A phenylalanine on a loop, just ahead of the Cys-Gln-Pro-Cys motif, was the landmark of this site on the target, a thiol-disulfide isomerase/thioredoxin. Near it lay an arginine-rich helix and an acidic patch, so the binder, an antibody Fv, faced hydrophobic, positive and negative surfaces at once.

Target sequence: MRQQPDGTGGARLDPTALGIGALGRRATLVQFSSAFCQPCRATRRILHEVSAMVAGVGHAEIDAEEHLGLVRELDIVRTPAVLVLDAAGREVGRAYGQPRTADVIAALGAAVAEGEEGEEGDPADGGGGAARAASPDSAPPPRD

Starting Fv: VH: QITLKESGPTLVKPTQTLTLTCTVSGFSLTSAKVHWIRQPPGKALEWLGVIYGDGLTRYNAAFMSRLTITKDNSKNQVVLTMNNMDPVDTATYYCARTAKLDLWFDYWGQGTLVTVSS VL: DIQMTQSPSSLSASVGDRVTITCKASQDIDLWVAWYQQKPGKAPKLLIYDASTRHTGVPDRFSGSGYGTDFTFTISSLQPEDIATYFCQQYLYEPLTFGQGTKLEIK

All structures and outcomes here were computed rather than measured, with each change in binding reflecting how a structure prediction model rated that variant's interface. Residues are numbered sequentially along each chain, not by an antibody scheme.

At the start, both antibody chains surrounded target Phe36. Heavy-chain CDR-H1 and CDR-H2 faced target Asp63, Glu65 and Glu66, while CDR-H3 and the light chain met the helix bearing target Gln38, Arg41, Arg44 and Arg45. Each mutant was made from, and compared with, the best design up to that point, called the parent sequence.

Light-chain Tyr91Arg, in CDR-L3, was predicted to weaken binding greatly. The tyrosine's backbone had hydrogen-bonded to target Arg41, and the mutant could not be placed on the target with confidence. A positive charge so close to that arginine was probably repelled.

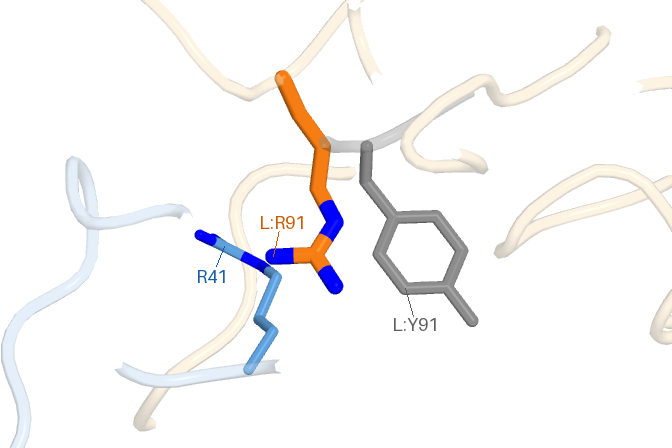
Light-chain Tyr91Arg beside target Arg41, with the old side chain in gray, the new one in orange and the target in blue. Dashes in these pictures mark polar contacts in a single prediction; the text goes by what most predictions agree on, which may be fewer bonds.

Heavy-chain Asp54Asn, in CDR-H2, was predicted to strengthen binding greatly. The aspartate had rested against target Leu68. The asparagine instead hydrogen-bonded to the backbone of target Glu65, lay against Glu66 and bonded to it through its own backbone, while heavy-chain Leu101 gained contact with target Ala35. Because the two side chains are nearly the same shape, removing a negative charge likely let the loop settle onto the acidic patch. This mutant became the parent sequence.

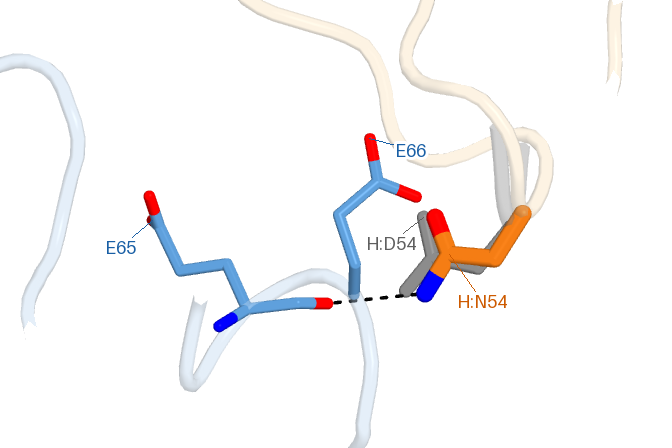
Heavy-chain Asp54Asn with target Glu65 and Glu66, the old binder overlaid on the new pose.

Together, heavy-chain Asn54Asp and light-chain Leu31Lys were predicted to weaken binding sharply. The asparagine had bonded to target Glu65 and Glu66, and the CDR-L1 leucine had only grazed target Arg45; the mutant gave no reliable pose. Restoring the aspartate could account for a large loss by itself, although a lysine beside the basic helix may have added to it.

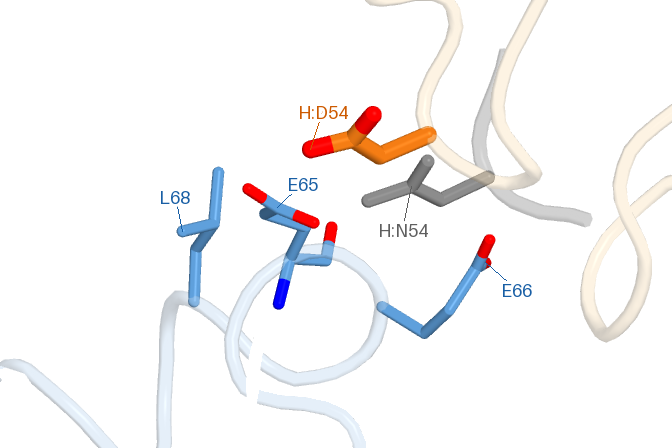
Heavy-chain Asn54Asp near target Glu65, Glu66 and Leu68.

With heavy-chain Leu56Val, predicted binding weakened. This CDR-H2 leucine had leaned on target Glu65, whereas valine held no consistent contact, and heavy-chain Asn54 also lost its packing against target Glu66. Valine was presumably too short to reach the glutamate.

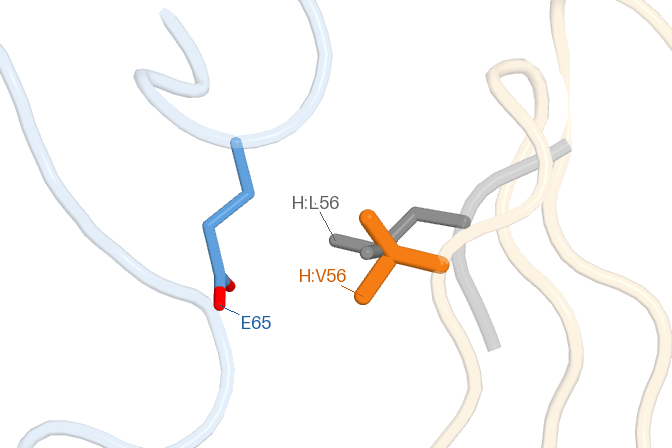
Heavy-chain Leu56Val next to target Glu65.

Heavy-chain Val50Tyr, also in CDR-H2, was expected to weaken binding. Valine had just brushed target Phe36, and the much larger tyrosine made only glancing contact with target Ala35, Phe36 and Glu65. Meanwhile, heavy-chain Asn54 and Leu101 lost their backbone hydrogen bonds to target Glu66 and Arg41, respectively, and heavy-chain Leu56 came off target Glu65. The ring seemed to prop the surfaces apart.

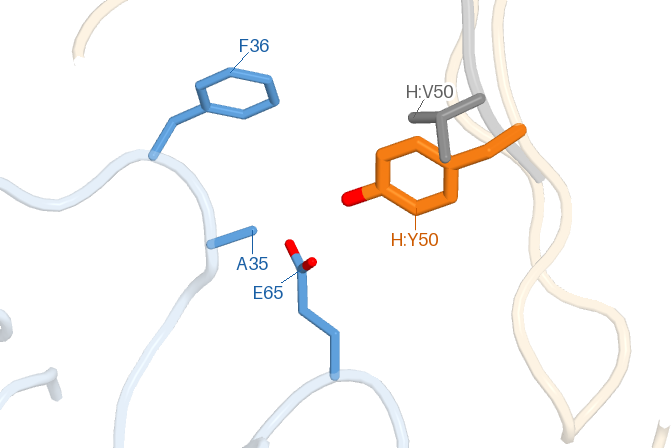
Heavy-chain Val50Tyr with target Ala35, Phe36 and Glu65.

For light-chain Glu94Trp, in CDR-L3, the prediction was much weaker binding. The glutamate had lain against target Phe36, and with tryptophan no dependable complex emerged. Pairing aromatic rings can be favorable, but several binder side chains already surrounded this phenylalanine, probably leaving too little room for an indole.

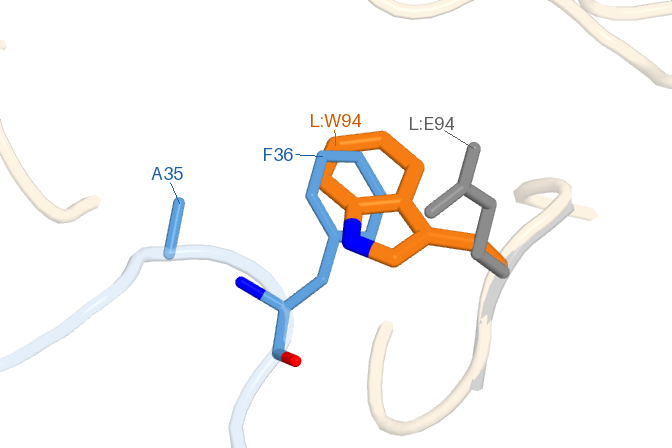
Light-chain Glu94Trp overlaid on the earlier pose, with target Ala35 and Phe36.

Light-chain Asp30Tyr was predicted to weaken binding severely. The CDR-L1 aspartate had formed a salt bridge with target Arg45, and the mutant's position on the target was uncertain. Losing the complementary charge was the simplest explanation, though the added bulk may also have mattered.

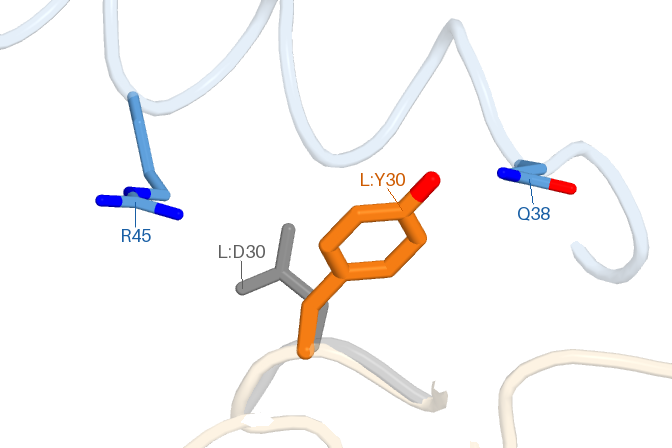
Light-chain Asp30Tyr superimposed on the earlier pose, near target Gln38 and Arg45.

Combining heavy-chain Leu103Asp with light-chain Leu92Phe weakened predicted binding by a wide margin. The CDR-H3 leucine had covered target Ala35, Phe36 and Arg41, and the CDR-L3 leucine had touched target Gln38. No trustworthy pose remained. Burying a carboxylate against a phenyl ring would be costly, and the new phenylalanine might have crowded the helix, but the two effects could not be separated.

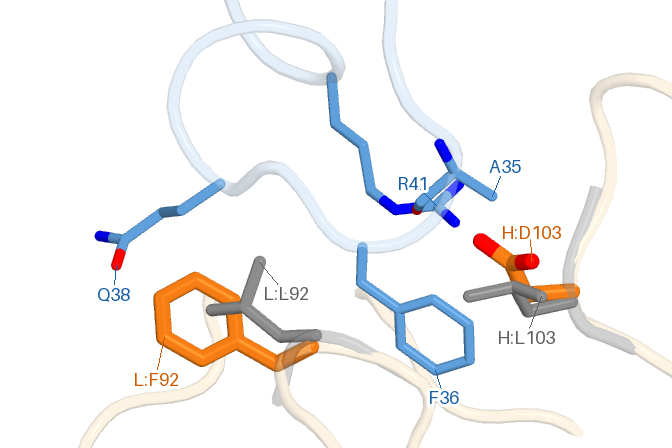
Heavy-chain Leu103Asp and light-chain Leu92Phe on the earlier pose, with target Ala35, Phe36, Gln38 and Arg41.

Heavy-chain Asn54His was predicted to weaken binding. Histidine kept the packing and backbone hydrogen bond to target Glu66 and added a side-chain bond to it, but lost the asparagine's bond to the backbone of target Glu65. That exchange did not clearly explain the result; the larger ring may have fitted the loop less comfortably.

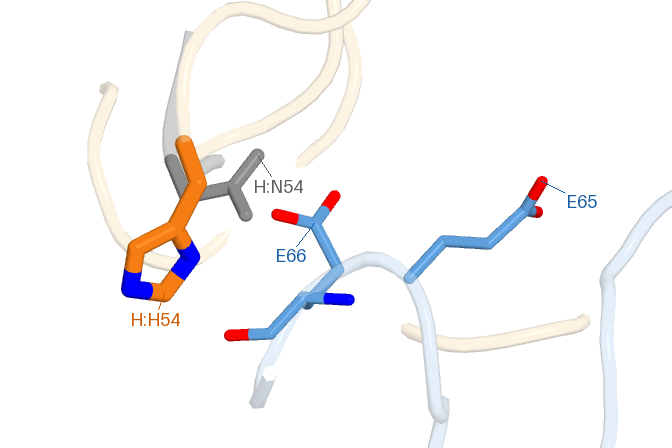
Heavy-chain Asn54His beside target Glu65 and Glu66.

The light-chain pair Trp32Asp and Glu94Ser was predicted to strengthen binding. In CDR-L1, the tryptophan had lain across target Arg41 and Arg45, and the aspartate formed a salt bridge with Arg41 instead. The serine touched target Phe36, as the glutamate had. Light-chain Asp50 gained a salt bridge to target Arg45 and light-chain Tyr91 packed against target Arg41, although heavy-chain Leu101 lost its backbone bond to that residue. Better charge matching with the helix was a plausible cause, but neither substitution was tested alone. Both were carried into the parent sequence.

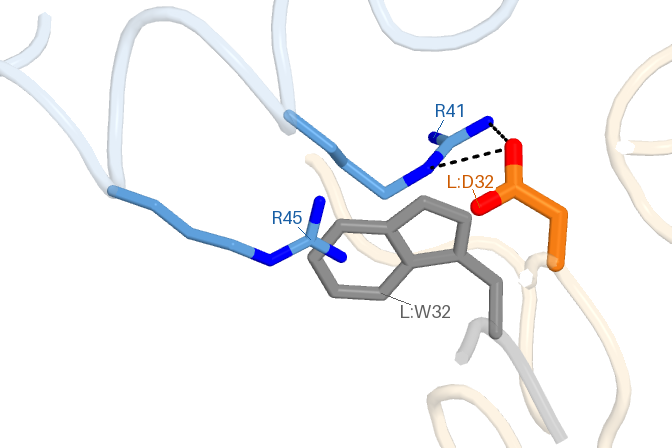
Light-chain Trp32Asp with target Arg41 and Arg45.

Heavy-chain Tyr52Met weakened the modelled binding. The CDR-H2 tyrosine had hydrogen-bonded to target Glu65 and packed against both it and Glu66, which methionine merely skimmed. Heavy-chain Val50 gained contact with target Phe36, but heavy-chain Leu56 lost target Glu65. A flexible thioether apparently could not replace a rigid ring tipped with a hydrogen-bond donor.

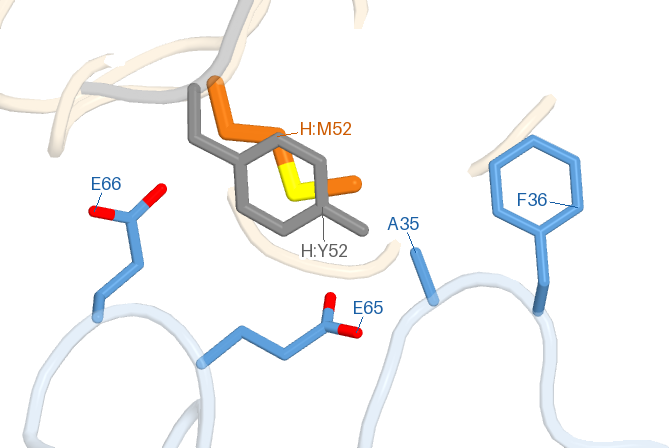
Heavy-chain Tyr52Met among target Ala35, Phe36, Glu65 and Glu66.

The mutant carrying heavy-chain Arg58Gln and Asp102Ile was predicted to bind far more weakly. In the parent sequence, the CDR-H2 arginine had flanked target Phe36 and paired with target Glu65, while the CDR-H3 aspartate paired with target Arg44. The mutant had no convincing placement. Each substitution removed a charge that complemented the target, so either or both could have been responsible.

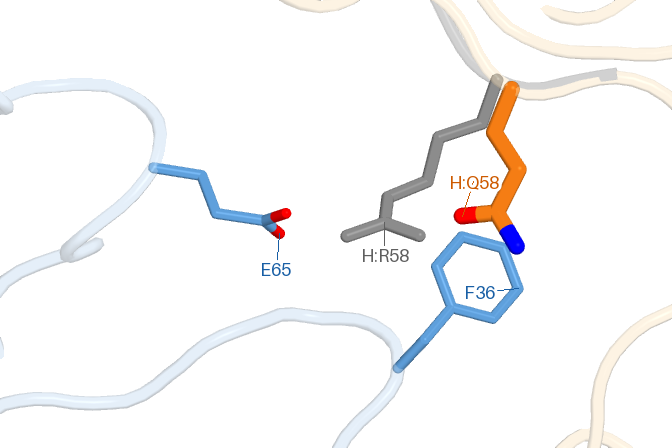
Heavy-chain Arg58Gln overlaid on the earlier pose, with target Phe36 and Glu65.

Light-chain Ser94Tyr was expected to weaken binding greatly. Serine had sat against target Phe36, and tyrosine left the complex without a well-defined pose. This echoed tryptophan at the same position and supported the idea that glutamate or serine fitted where a large ring could not.

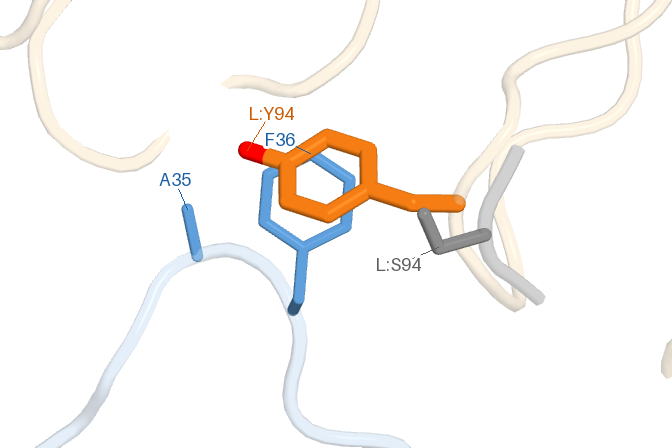
Light-chain Ser94Tyr superimposed on the earlier pose, beside target Ala35 and Phe36.

When heavy-chain Gly53Asn was paired with light-chain Tyr93Leu, predicted binding weakened. The CDR-H2 glycine had bonded to target Glu66 through its backbone, whereas asparagine packed against that residue and bonded through its side chain. In CDR-L3, leucine kept neither the tyrosine's hydrogen bond to target Gln38 nor its packing there. The binder shifted, and heavy-chain Asn54 lost its backbone bond to target Glu66. The cost could have arisen in either loop.

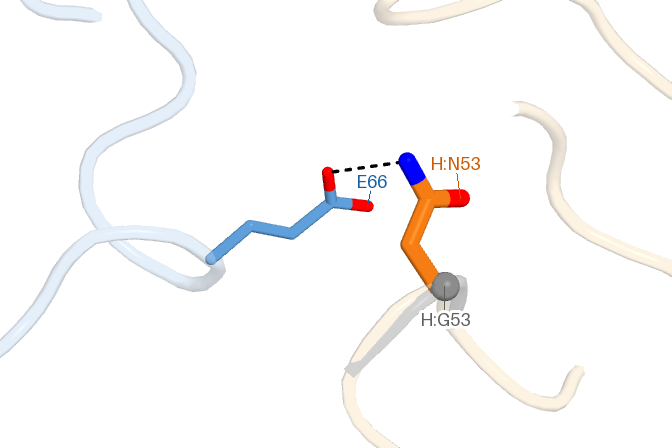
Heavy-chain Gly53Asn with target Glu66, the old binder overlaid on the new pose.

Heavy-chain Leu103Gln was predicted to weaken binding. Leucine had contacted target Ala35 and Phe36, and glutamine retained only Phe36. Light-chain Asp30 picked up target Gln38, but heavy-chain Trp47 and Leu56 lost their packing against target Phe36 and Glu65, respectively, and the salt bridge from light-chain Asp50 to target Arg45 disappeared. A polar amide probably suited this hydrophobic spot poorly.

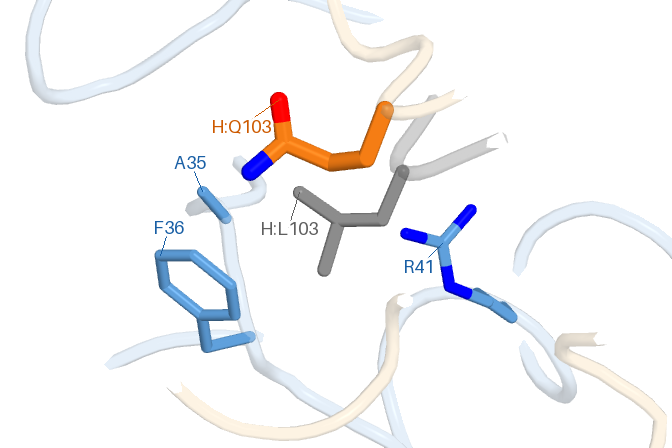
Heavy-chain Leu103Gln near target Ala35, Phe36 and Arg41.

At the same position, heavy-chain Leu103Ile also weakened predicted binding. Isoleucine gave up leucine's contacts with target Ala35 and Phe36 and only grazed Arg41. The pose moved, heavy-chain Leu101 left target Ser33 and Ser34, and light-chain Asp50 lost target Arg45. Since the two side chains are isomers, shape appeared to matter here as well as hydrophobicity, with branching next to the backbone a poorer fit.

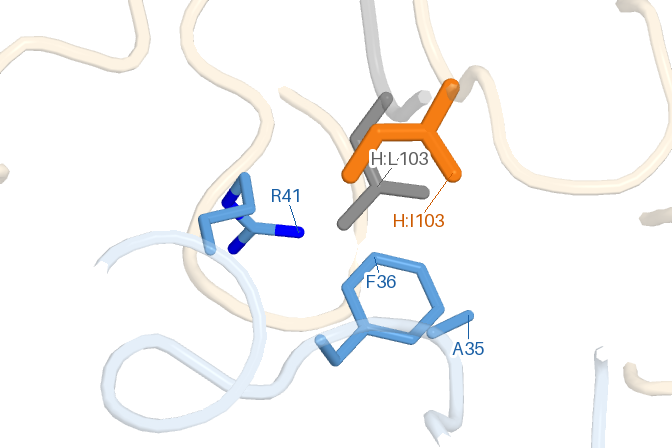
Heavy-chain Leu103Ile with target Ala35, Phe36 and Arg41.

Heavy-chain Asn54Ala was predicted to strengthen binding. Alanine lost the hydrogen bond to the backbone of target Glu65 but kept the packing and backbone bond to Glu66. As the pose shifted, heavy-chain Lys33 packed against target Glu66, and target Arg41 gained a salt bridge from heavy-chain Asp102 and contact with light-chain Leu92. In exchange, heavy-chain Trp47 left target Phe36, light-chain Asp50 left target Arg45, and light-chain Tyr91 lost its backbone bond to target Arg41. Taken with aspartate, asparagine and histidine, this suggested that being small and uncharged mattered more here than side-chain hydrogen bonding. The substitution was kept.

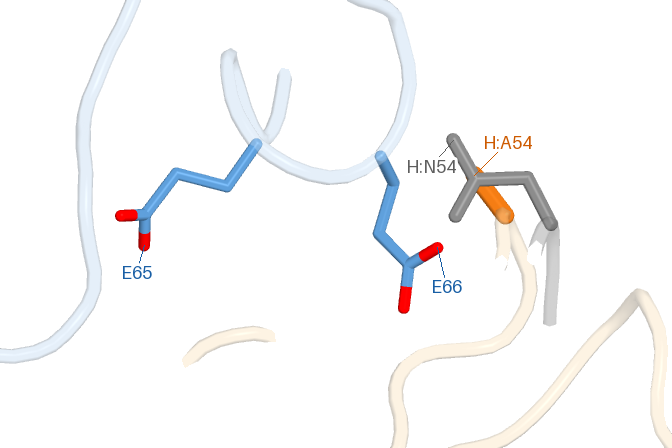
Heavy-chain Asn54Ala with target Glu65 and Glu66, the old binder overlaid on the new pose.

The best design overall carried heavy-chain Asp54Ala and light-chain Trp32Asp and Glu94Ser relative to the start. It was predicted to bind much more strongly than the starting Fv, with a confidently modelled interface in which heavy-chain Asp102 and light-chain Asp50 also formed salt bridges with Arg143 near the target's C terminus.

Final Fv: VH: QITLKESGPTLVKPTQTLTLTCTVSGFSLTSAKVHWIRQPPGKALEWLGVIYGAGLTRYNAAFMSRLTITKDNSKNQVVLTMNNMDPVDTATYYCARTAKLDLWFDYWGQGTLVTVSS VL: DIQMTQSPSSLSASVGDRVTITCKASQDIDLDVAWYQQKPGKAPKLLIYDASTRHTGVPDRFSGSGYGTDFTFTISSLQPEDIATYFCQQYLYSPLTFGQGTKLEIK

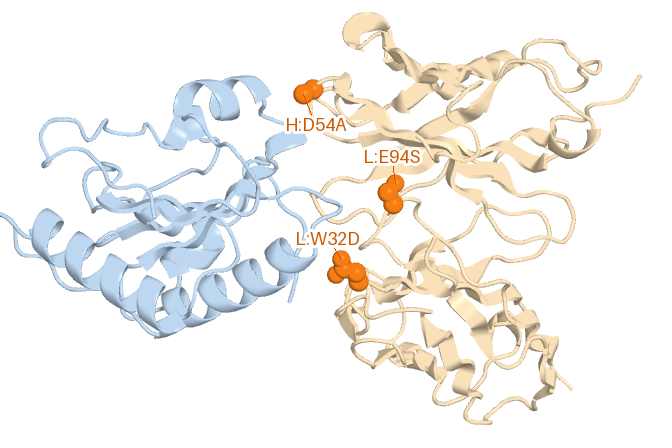
The whole final complex, with the target in pale blue, the binder in pale orange and the side chains that differ from the start as orange spheres.

The predictions favored a binder that matched each part of the site. Around target Phe36, they preferred leucine at heavy-chain position 103 to either glutamine or isoleucine, and accepted a small serine at light-chain position 94 but no large aromatic ring. Heavy-chain Arg58 and light-chain Leu96 completed that enclosure, with heavy-chain Leu101 covering target Ser33 and Ser34 nearby. Opposite the target's arginines, the favored arrangement was acidic, with aspartates at light-chain positions 30, 32 and 50 and heavy-chain position 102. At the acidic patch, it combined positive heavy-chain Lys33 and Arg58 with the ring and hydroxyl of heavy-chain Tyr52, the reach of heavy-chain Leu56, and small, neutral heavy-chain residues 53 and 54, whose backbones bonded to target Glu66. The predictions argued against placing like charges opposite either charged patch, removing complementary ones, and adding bulky rings beside target Phe36.